# Designing a minibinder against Na+/H+ antiporter subunit E

This site on Na+/H+ antiporter subunit E poses a problem of mixed chemistry. Its helices present mostly greasy side chains, while the adjoining loops and strands expose polar backbone groups. A binder has to cover the first without leaving the second buried and unpaired.

Target sequence: MSGAQPERSPFALRVLRSIGFIFFFLKELLVSSVRVAVDVIKPTISFQPGVIAFPLRASSDMEIMLLANVISLTPGTLSLDVSEDRKTLYIHAMYAADPEAVRAEIREGLEKRLLEAVR

The starting binder has 69 residues, arranged as an N-terminal loop and two helices.

Starting sequence: EIVKNYDPEKTKKVYKKNFKKRLILQVKFLKLLVLFILGDDSEEAKEFAEEFAEEALELQRESAEEVLA

Here is the predicted structure of the unmutated complex.
Amino acid sequence: MSGAQPERSPFALRVLRSIGFIFFFLKELLVSSVRVAVDVIKPTISFQPGVIAFPLRASSDMEIMLLANVISLTPGTLSLDVSEDRKTLYIHAMYAADPEAVRAEIREGLEKRLLEAVR
Amino acid sequence: EIVKNYDPEKTKKVYKKNFKKRLILQVKFLKLLVLFILGDDSEEAKEFAEEFAEEALELQRESAEEVLA
């Protein structure tokens, strides 16, 4: 009688999603680290930094804190502050020439996977 | 929303200065994720998490002040 589709398998599914997040995050760290290392060593400037307002899908304090830390640890981005209504995270990005691309990358890469792992 | 073009030379210096500290914290964060998956709530795991949180907050605050100055 295990043929039901439970909304979530509490431990096994969460472990699987967390392992997936770890591999995704590790890949992101390696790629971003190489890119940032190259750009800080180069004598020329090839990036346009800025502050980006990121609308949060994360809602609980734990989700927001975790996302903000992951963003700050990712080379090339830094979490600055969360709005008082907790709907917006302000991010300094080294590569902010296309703010919508940065928001989409964070939303579909980091935030989506993080929320899948913890929810 | 709020988008400012900050000085690229200053940005380069800040991210270059903190690059190694950020890498070390990345490794510590991966350890925390492993501990979370294993469900380890020992006192050693709690102390490690607290130390990580303090170090991460310090680096974030320092970096933010430097990029915003």
């Amino acid at each position: 009688m295990s043929g039901a589709q439970p909304e979530r398998s509490p431990f096994a599914l969460r472990v699987l999603r967390s392992i997936g997040f770890i591999f995704f995050f590790l890949k992101e760290l390696l790629v971003s680290s190489v890119r940032v290392a190259v750009d800080v060593i180069k004598p020329t400037i090839s990036f346009q930094p800025g502050v980006i307002a990121f609308p949060l899908r994360a809602s609980s304090d734990m989700e927001i804190m975790l996302l903000a830390n992951v963003i700050s640890l990712t080379p090339g981005t830094l979490s600055l502050d969360v709005s008082e209504d907790r709907k917006t995270l302000y991010i300094h990005a080294m590569y902010a020439a296309d703010p919508e691309a940065v928001r989409a990358e964070i939303r579909e890469g980091l935030e989506k996977r993080l929320l899948e792992a913890v929810r | 929303e709020i988008v400012k073009n900050y000085d690229p030379e200053k940005t380069k210096k800040v991210y270059k200065k903190n690059f190694k500290k950020r890498l070390i914290l990345q490794v510590k964060f991966l350890k925390l994720l492993v501990l979370f998956i294993l469900g380890d709530d020992s006192e050693e795991a709690k102390e490690f998490a607290e130390e990580f949180a303090e170090e991460a907050l310090e680096l974030q605050r320092e970096s933010a002040e430097e990029v915003l100055a």

All structures here are computed, so every effect on binding is a prediction rather than a measurement. Each trial edits the incumbent, the best design so far, and is judged against it. Only improvements are carried forward.

Trial 1. P8V replaces a proline early in helix 1 that rests against target I45 and P49. In this binder, the edit reduces predicted binding. The variant cannot be placed reliably on the target, so its contacts are unknown. Proline may help define the start of the helix in a way valine cannot.

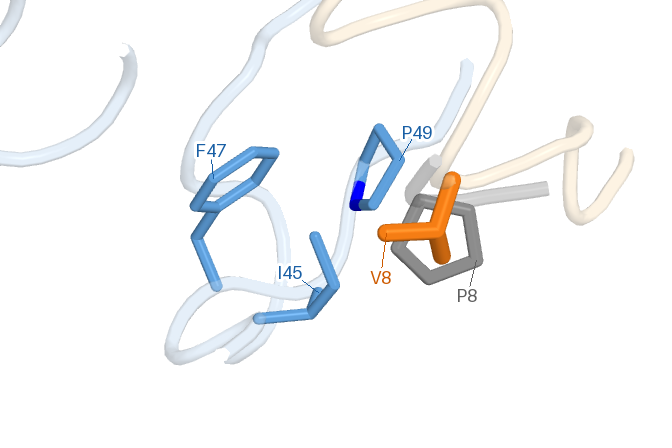
P8V beside target I45, F47 and P49, with the old side chain gray, the new one orange and target residues blue. These views use one predicted model apiece and draw its polar contacts as dashes; some don't hold up in repeat predictions, and the text doesn't count them.

Trial 2. E9L/K12H changes two charged residues in helix 1. Both touch target I45, and binder K12 also meets target V40 and F47 and hydrogen-bonds to the K42 backbone. Modelled binding drops sharply. No dependable pose emerges. Histidine may be too short to replace lysine, but the leucine could share the blame.

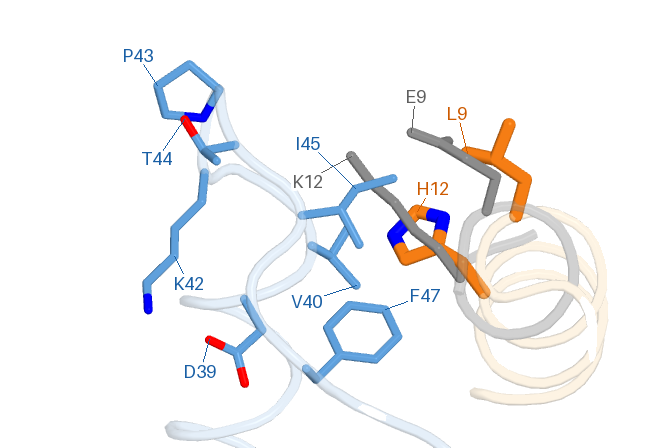
E9L/K12H near target V40, K42, I45 and F47.

Trial 3. Y15T shrinks a helix 1 tyrosine that contacts target G76, H92 and M94, hydrogen-bonding to both the backbone and side chain of H92. According to the prediction, the binder becomes worse at holding the target. Its placement is uncertain, but threonine presumably lacks the reach to put a hydroxyl where tyrosine does.

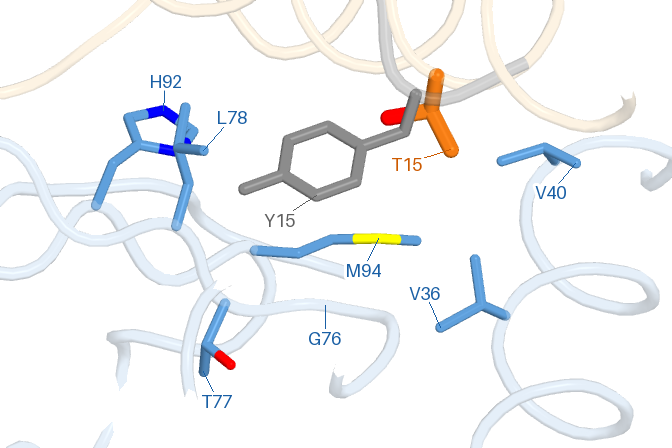
Y15T among target G76, T77, H92 and M94.

Trial 4. K4L/K16L replaces a loop lysine that grazes target G50 and V51 and a helix 1 lysine lying against target V40. The computed result is a regression from the incumbent. The leucines make much the same contacts and new hydrogen bonds appear elsewhere, but binder Y15 loses target M94, and binder F19 loses target S33 and V36. Looser packing along helix 1 may be the cost.

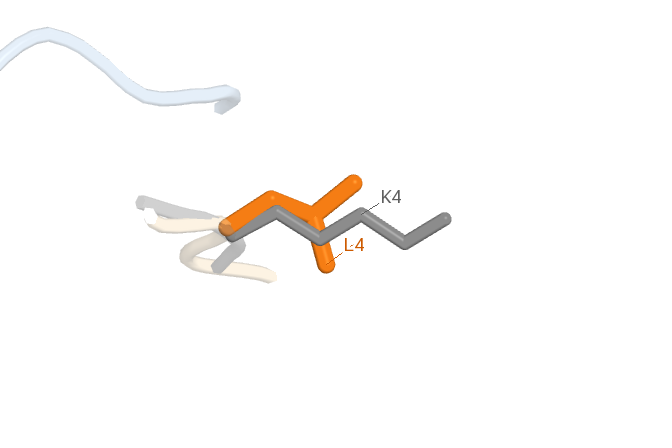
K4L, with no target residue close enough to be drawn.

Trial 5. Y6W/L33R alters a loop tyrosine touching target G50, V51 and H92 and a helix 1 leucine touching target F21 and I22. Per the model, the pair probably lowers affinity. The complex is too uncertain to read. A charge facing a greasy patch and a bulkier ring in the loop are both plausible causes.

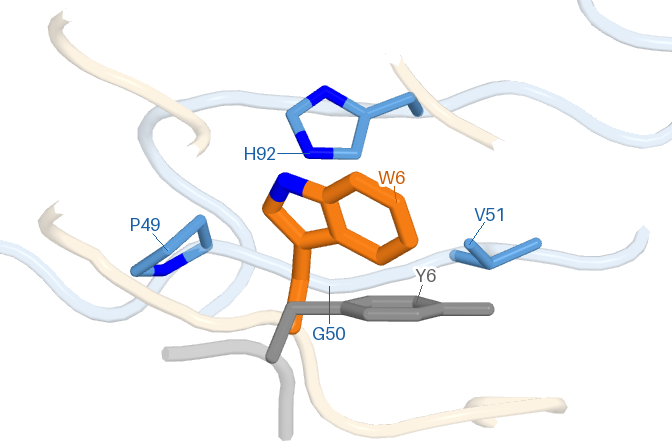
Y6W beside target P49, G50, V51 and H92.

Trial 6. Y6P/V67L changes the same tyrosine, along with a helix 2 valine that contacts target L78 and H92. This variant is predicted to bind better and becomes the incumbent. Binder P6 keeps the tyrosine's partners and adds target P49, while binder L67 retains only target H92. Proline may stiffen the loop in a useful shape, though the two edits' effects cannot be separated.

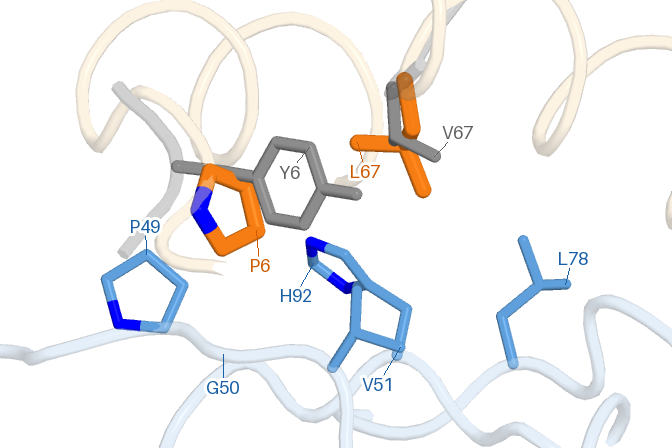
Y6P/V67L with target P49, G50, V51, L78 and H92.

Trial 7. A56F puts a ring on helix 2 where alanine makes no lasting target contact. Here the edit reduces predicted binding. The ring reaches target N69, S72 and L73, but binder R22 and L25 lose their packing with L73, and binder Y15 loses its bond to the target H92 backbone. The newcomer seems to compete for surface already in use.

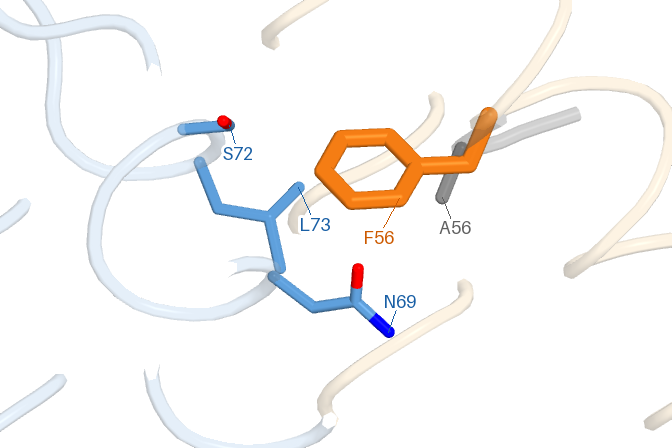
A56F next to target N69, S72 and L73.

Trial 8. Q60M replaces a helix 2 glutamine that hydrogen-bonds to the backbone of target S79. Binding drops, per the model. Methionine lies against target S72 and S79 but cannot donate that bond. The lost polar pairing probably matters, and a new salt bridge between binder E1 and target R103 does not compensate.

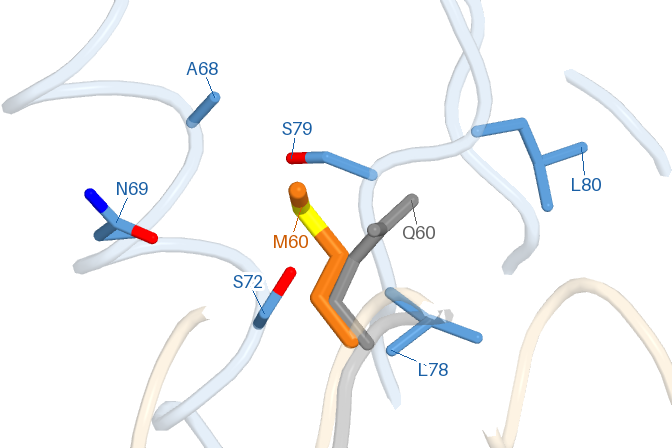
Q60M near target S72, L78, S79 and L80.

Trial 9. K12I changes only the lysine that spans target V40, I45 and F47 and bonds to the K42 backbone. The prediction makes this binder worse at holding the target. Isoleucine keeps V40 and F47 but gives up I45 and the hydrogen bond. As trial 2 also suggests, the position seems to suit a long aliphatic stem ending in a donor.

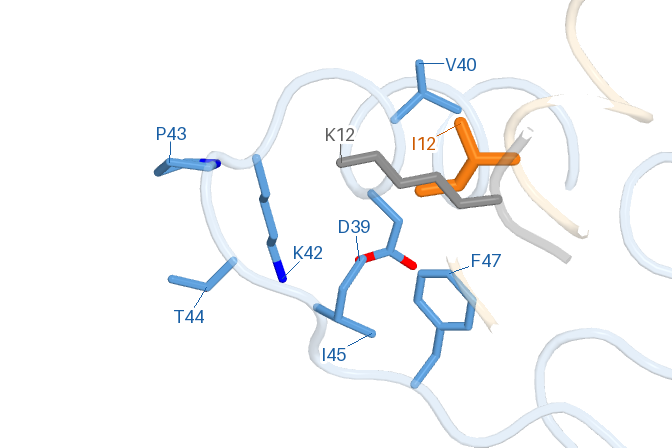
K12I among target V40, K42, I45 and F47.

Trial 10. L67P replaces the leucine near the end of helix 2 that touches target H92. The computed result is a large regression from the incumbent. Proline makes no persistent target contact, and binder Y15 and R22 lose bonds to the backbones of target H92 and T74. Lacking an amide hydrogen, proline probably distorts the end of the helix.

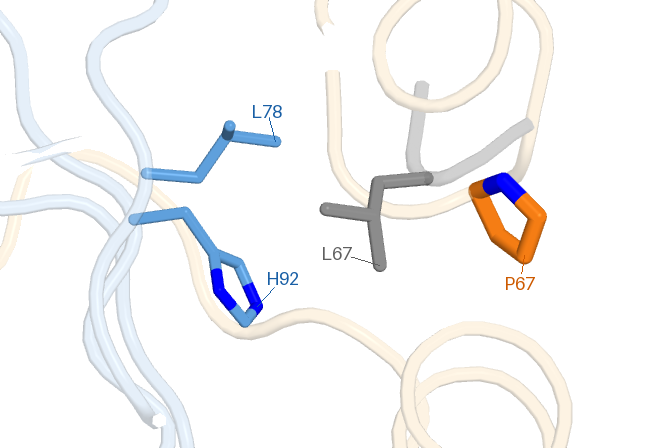
L67P beside target L78 and H92.

Trial 11. L33F/L67M swaps two leucines, which touch target I22 and H92 respectively. Per the model, affinity probably changes little, and the incumbent stays. Binder F33 adds target S18, F21 and L114, and binder M67 adds target L78, but binder Y15 loses its hydrogen bonds to target H92. The gains and losses may cancel.

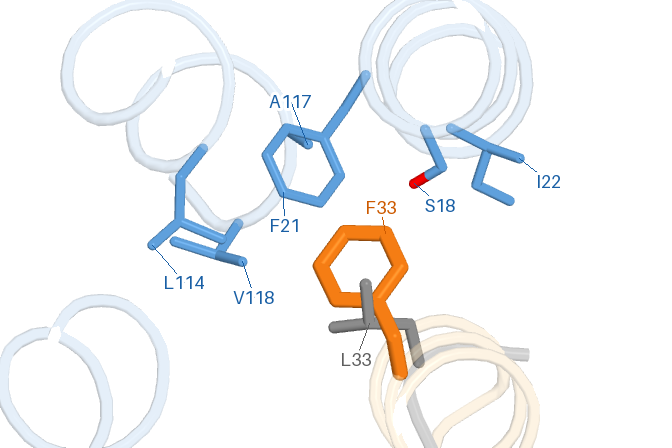
L33F near target S18, F21, I22 and L114, with the old binder laid onto the new pose.

Trial 12. E1Q neutralizes the side chain of the binder's first residue, whose backbone hydrogen-bonds to target R103. The variant is predicted to bind better and becomes the incumbent. Glutamine only brushes target A53. Binder P8 regains target I45, while binder K12 and L33 lose some packing. These contacts do not explain the gain.

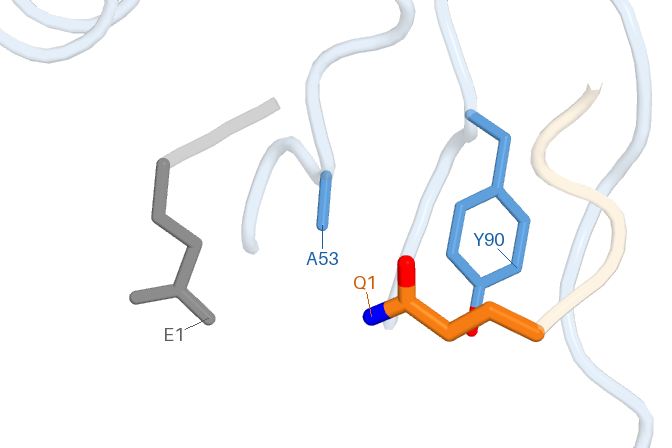
E1Q near target A53 and Y90, with the old binder superimposed on the new pose.

Trial 13. Q1V/V3W replaces that glutamine, lightly touching target A53, and a loop valine resting on target V51. In this binder, the pair reduces predicted binding. Binder V1 meets target I52 and P99, and binder W3 keeps target V51 and pairs with its backbone. The contacts look richer, so they leave the loss unexplained.

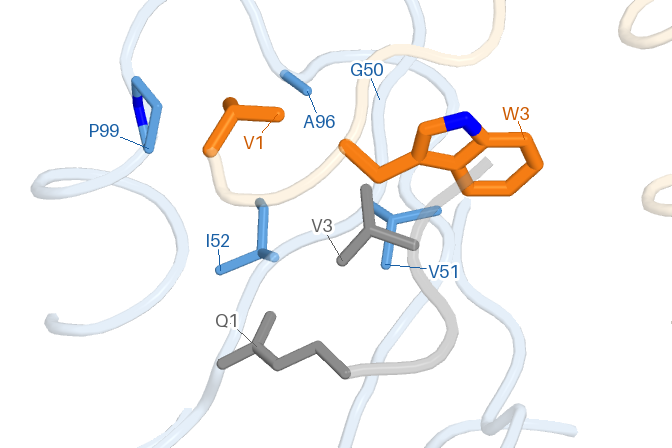
Q1V/V3W near target V51, I52 and P99, with the old binder laid onto the new pose.

Trial 14. F19A removes a helix 1 ring that covers target S33, V36 and A37. Modelled binding drops. Alanine holds no steady contact, and binder R22 loses its bond to the target T74 backbone. A methyl group is probably too short to bridge to this target helix.

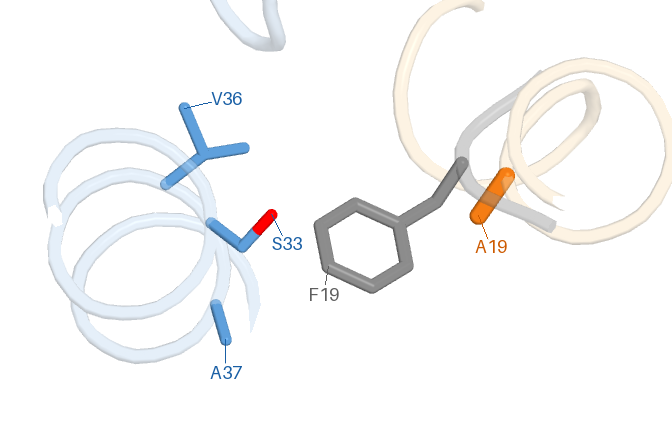
F19A facing target S33, V36 and A37.

Trial 15. F52Y adds a hydroxyl to a helix 2 ring that leans on target L73. According to the prediction, the binder is better at holding the target, and the edit is kept. Tyrosine now lies against target N69 and hydrogen-bonds to it, while binder R22, L33 and I37 gain packing. Pairing an amide at the edge of a greasy patch is the likely benefit.

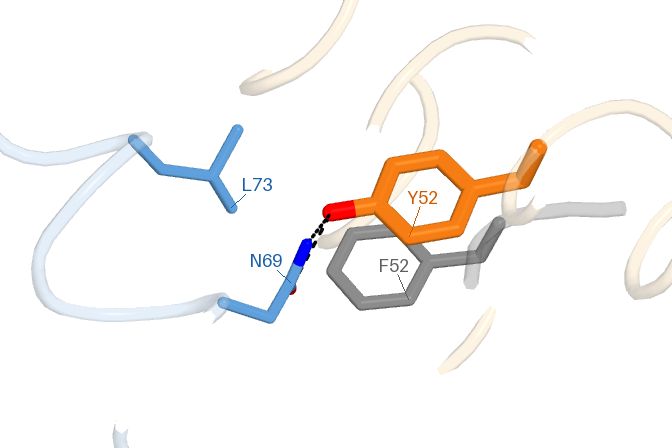
F52Y beside target N69 and L73.

Trial 16. F29H changes a helix 1 ring seated among target F25, L66, V70 and L73. The computed result falls far below the incumbent. Histidine keeps only L73, and binder R22, L33 and I37 lose the packing they have just gained. A smaller, polar ring probably pays to shed water and finds no partner in this hydrophobic pocket.

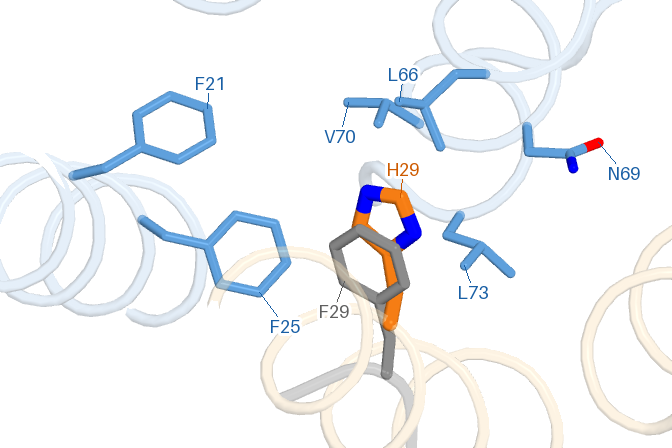
F29H among target F25, L66, V70 and L73.

Trial 17. I37M/L68W replaces a helix 1 isoleucine on target S18 and I19 and a helix 2 leucine that skims target L80. Per the model, the pair probably lowers affinity greatly. Binder M37 trades target I19 for I22, which binder L33 loses, and binder W68 settles against target L80. Either a poorer fit by methionine or the bulk of tryptophan could contribute, but the contacts hardly account for so large a fall.

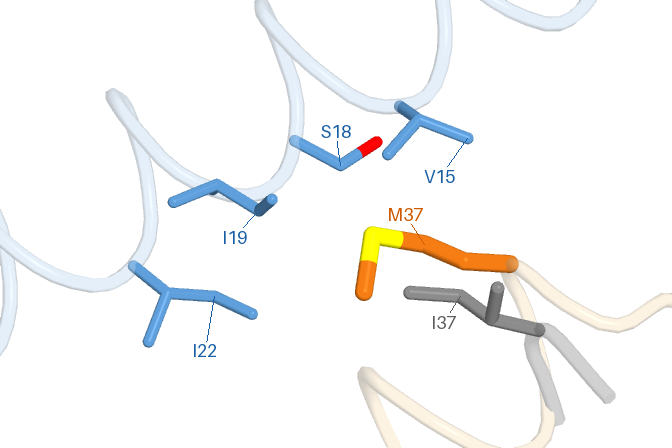
I37M near target V15, S18, I19 and I22.

Trial 18. F19M/L59F changes the ring over target S33, V36 and A37 and a helix 2 leucine in glancing contact with target L78. This variant is predicted to bind better and becomes the incumbent. Binder M19 retains target A37, which alanine in trial 14 does not, and binder F59 only grazes target S72 and L78. Neighbouring binder Q60 shifts its hydrogen bond from the target L80 backbone to S72. That rearrangement may help, but neither edit can be credited alone.

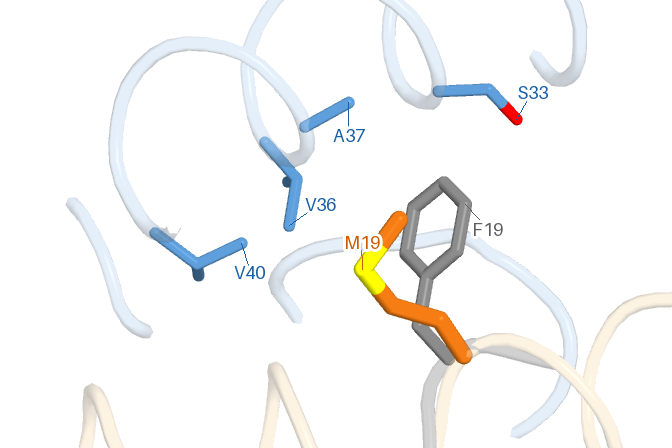
F19M facing target S33, V36, A37 and V40.

The best design is the product of trial 18, carrying E1Q/Y6P/F19M/F52Y/L59F/V67L. Its predicted binding is far better than that of the start, and its interface is modelled with confidence.

Final sequence: QIVKNPDPEKTKKVYKKNMKKRLILQVKFLKLLVLFILGDDSEEAKEFAEEYAEEALEFQRESAEELLA

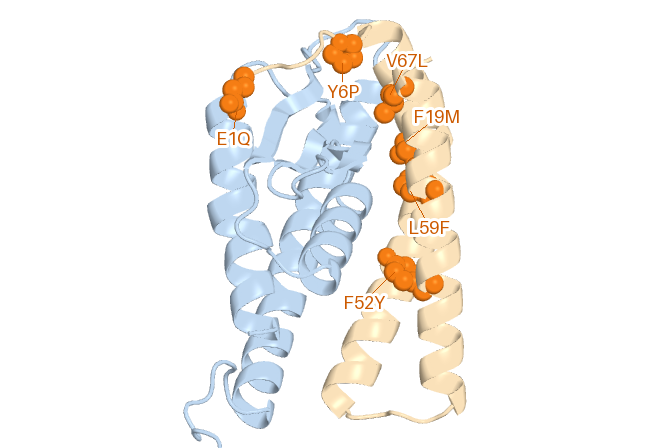
The final complex, with the target pale blue, the binder pale orange and side chains that differ from the start as orange spheres.

The predictions favor a binder whose first helix carries most of the interface, with chemistry that changes along its length. Toward its far end it needs hydrophobic side chains: F29 in the pocket of target F25, L66, V70 and L73, followed by binder L30, L33 and I37 along the target's greasy helix. Earlier positions suit long side chains that can bond to exposed backbone, with binder K12 reaching target K42, binder Y15 reaching target H92, and binder R22 and Q26 serving the stretch around target L73. Binder position 19 appears to need a nonpolar side chain long enough to meet target A37.

On helix 2, the models favor polar tips, with binder Y52 paired to target N69 and binder Q60 to target S72, and a helix-compatible hydrophobic residue at binder position 67 against target H92. Near the binder's N-terminus, they favor prolines at positions 6 and 8 beside target P49, and glutamine over glutamate at position 1.

The predictions argue against putting a polar ring in the hydrophobic pocket, replacing the donors at binder positions 12 and 60 with nonpolar groups, shortening positions 15 or 19 to small residues, crowding position 56, or placing proline late in helix 2. Added contact alone does not reliably improve predicted binding, especially when it costs an existing hydrogen bond to the target's backbone.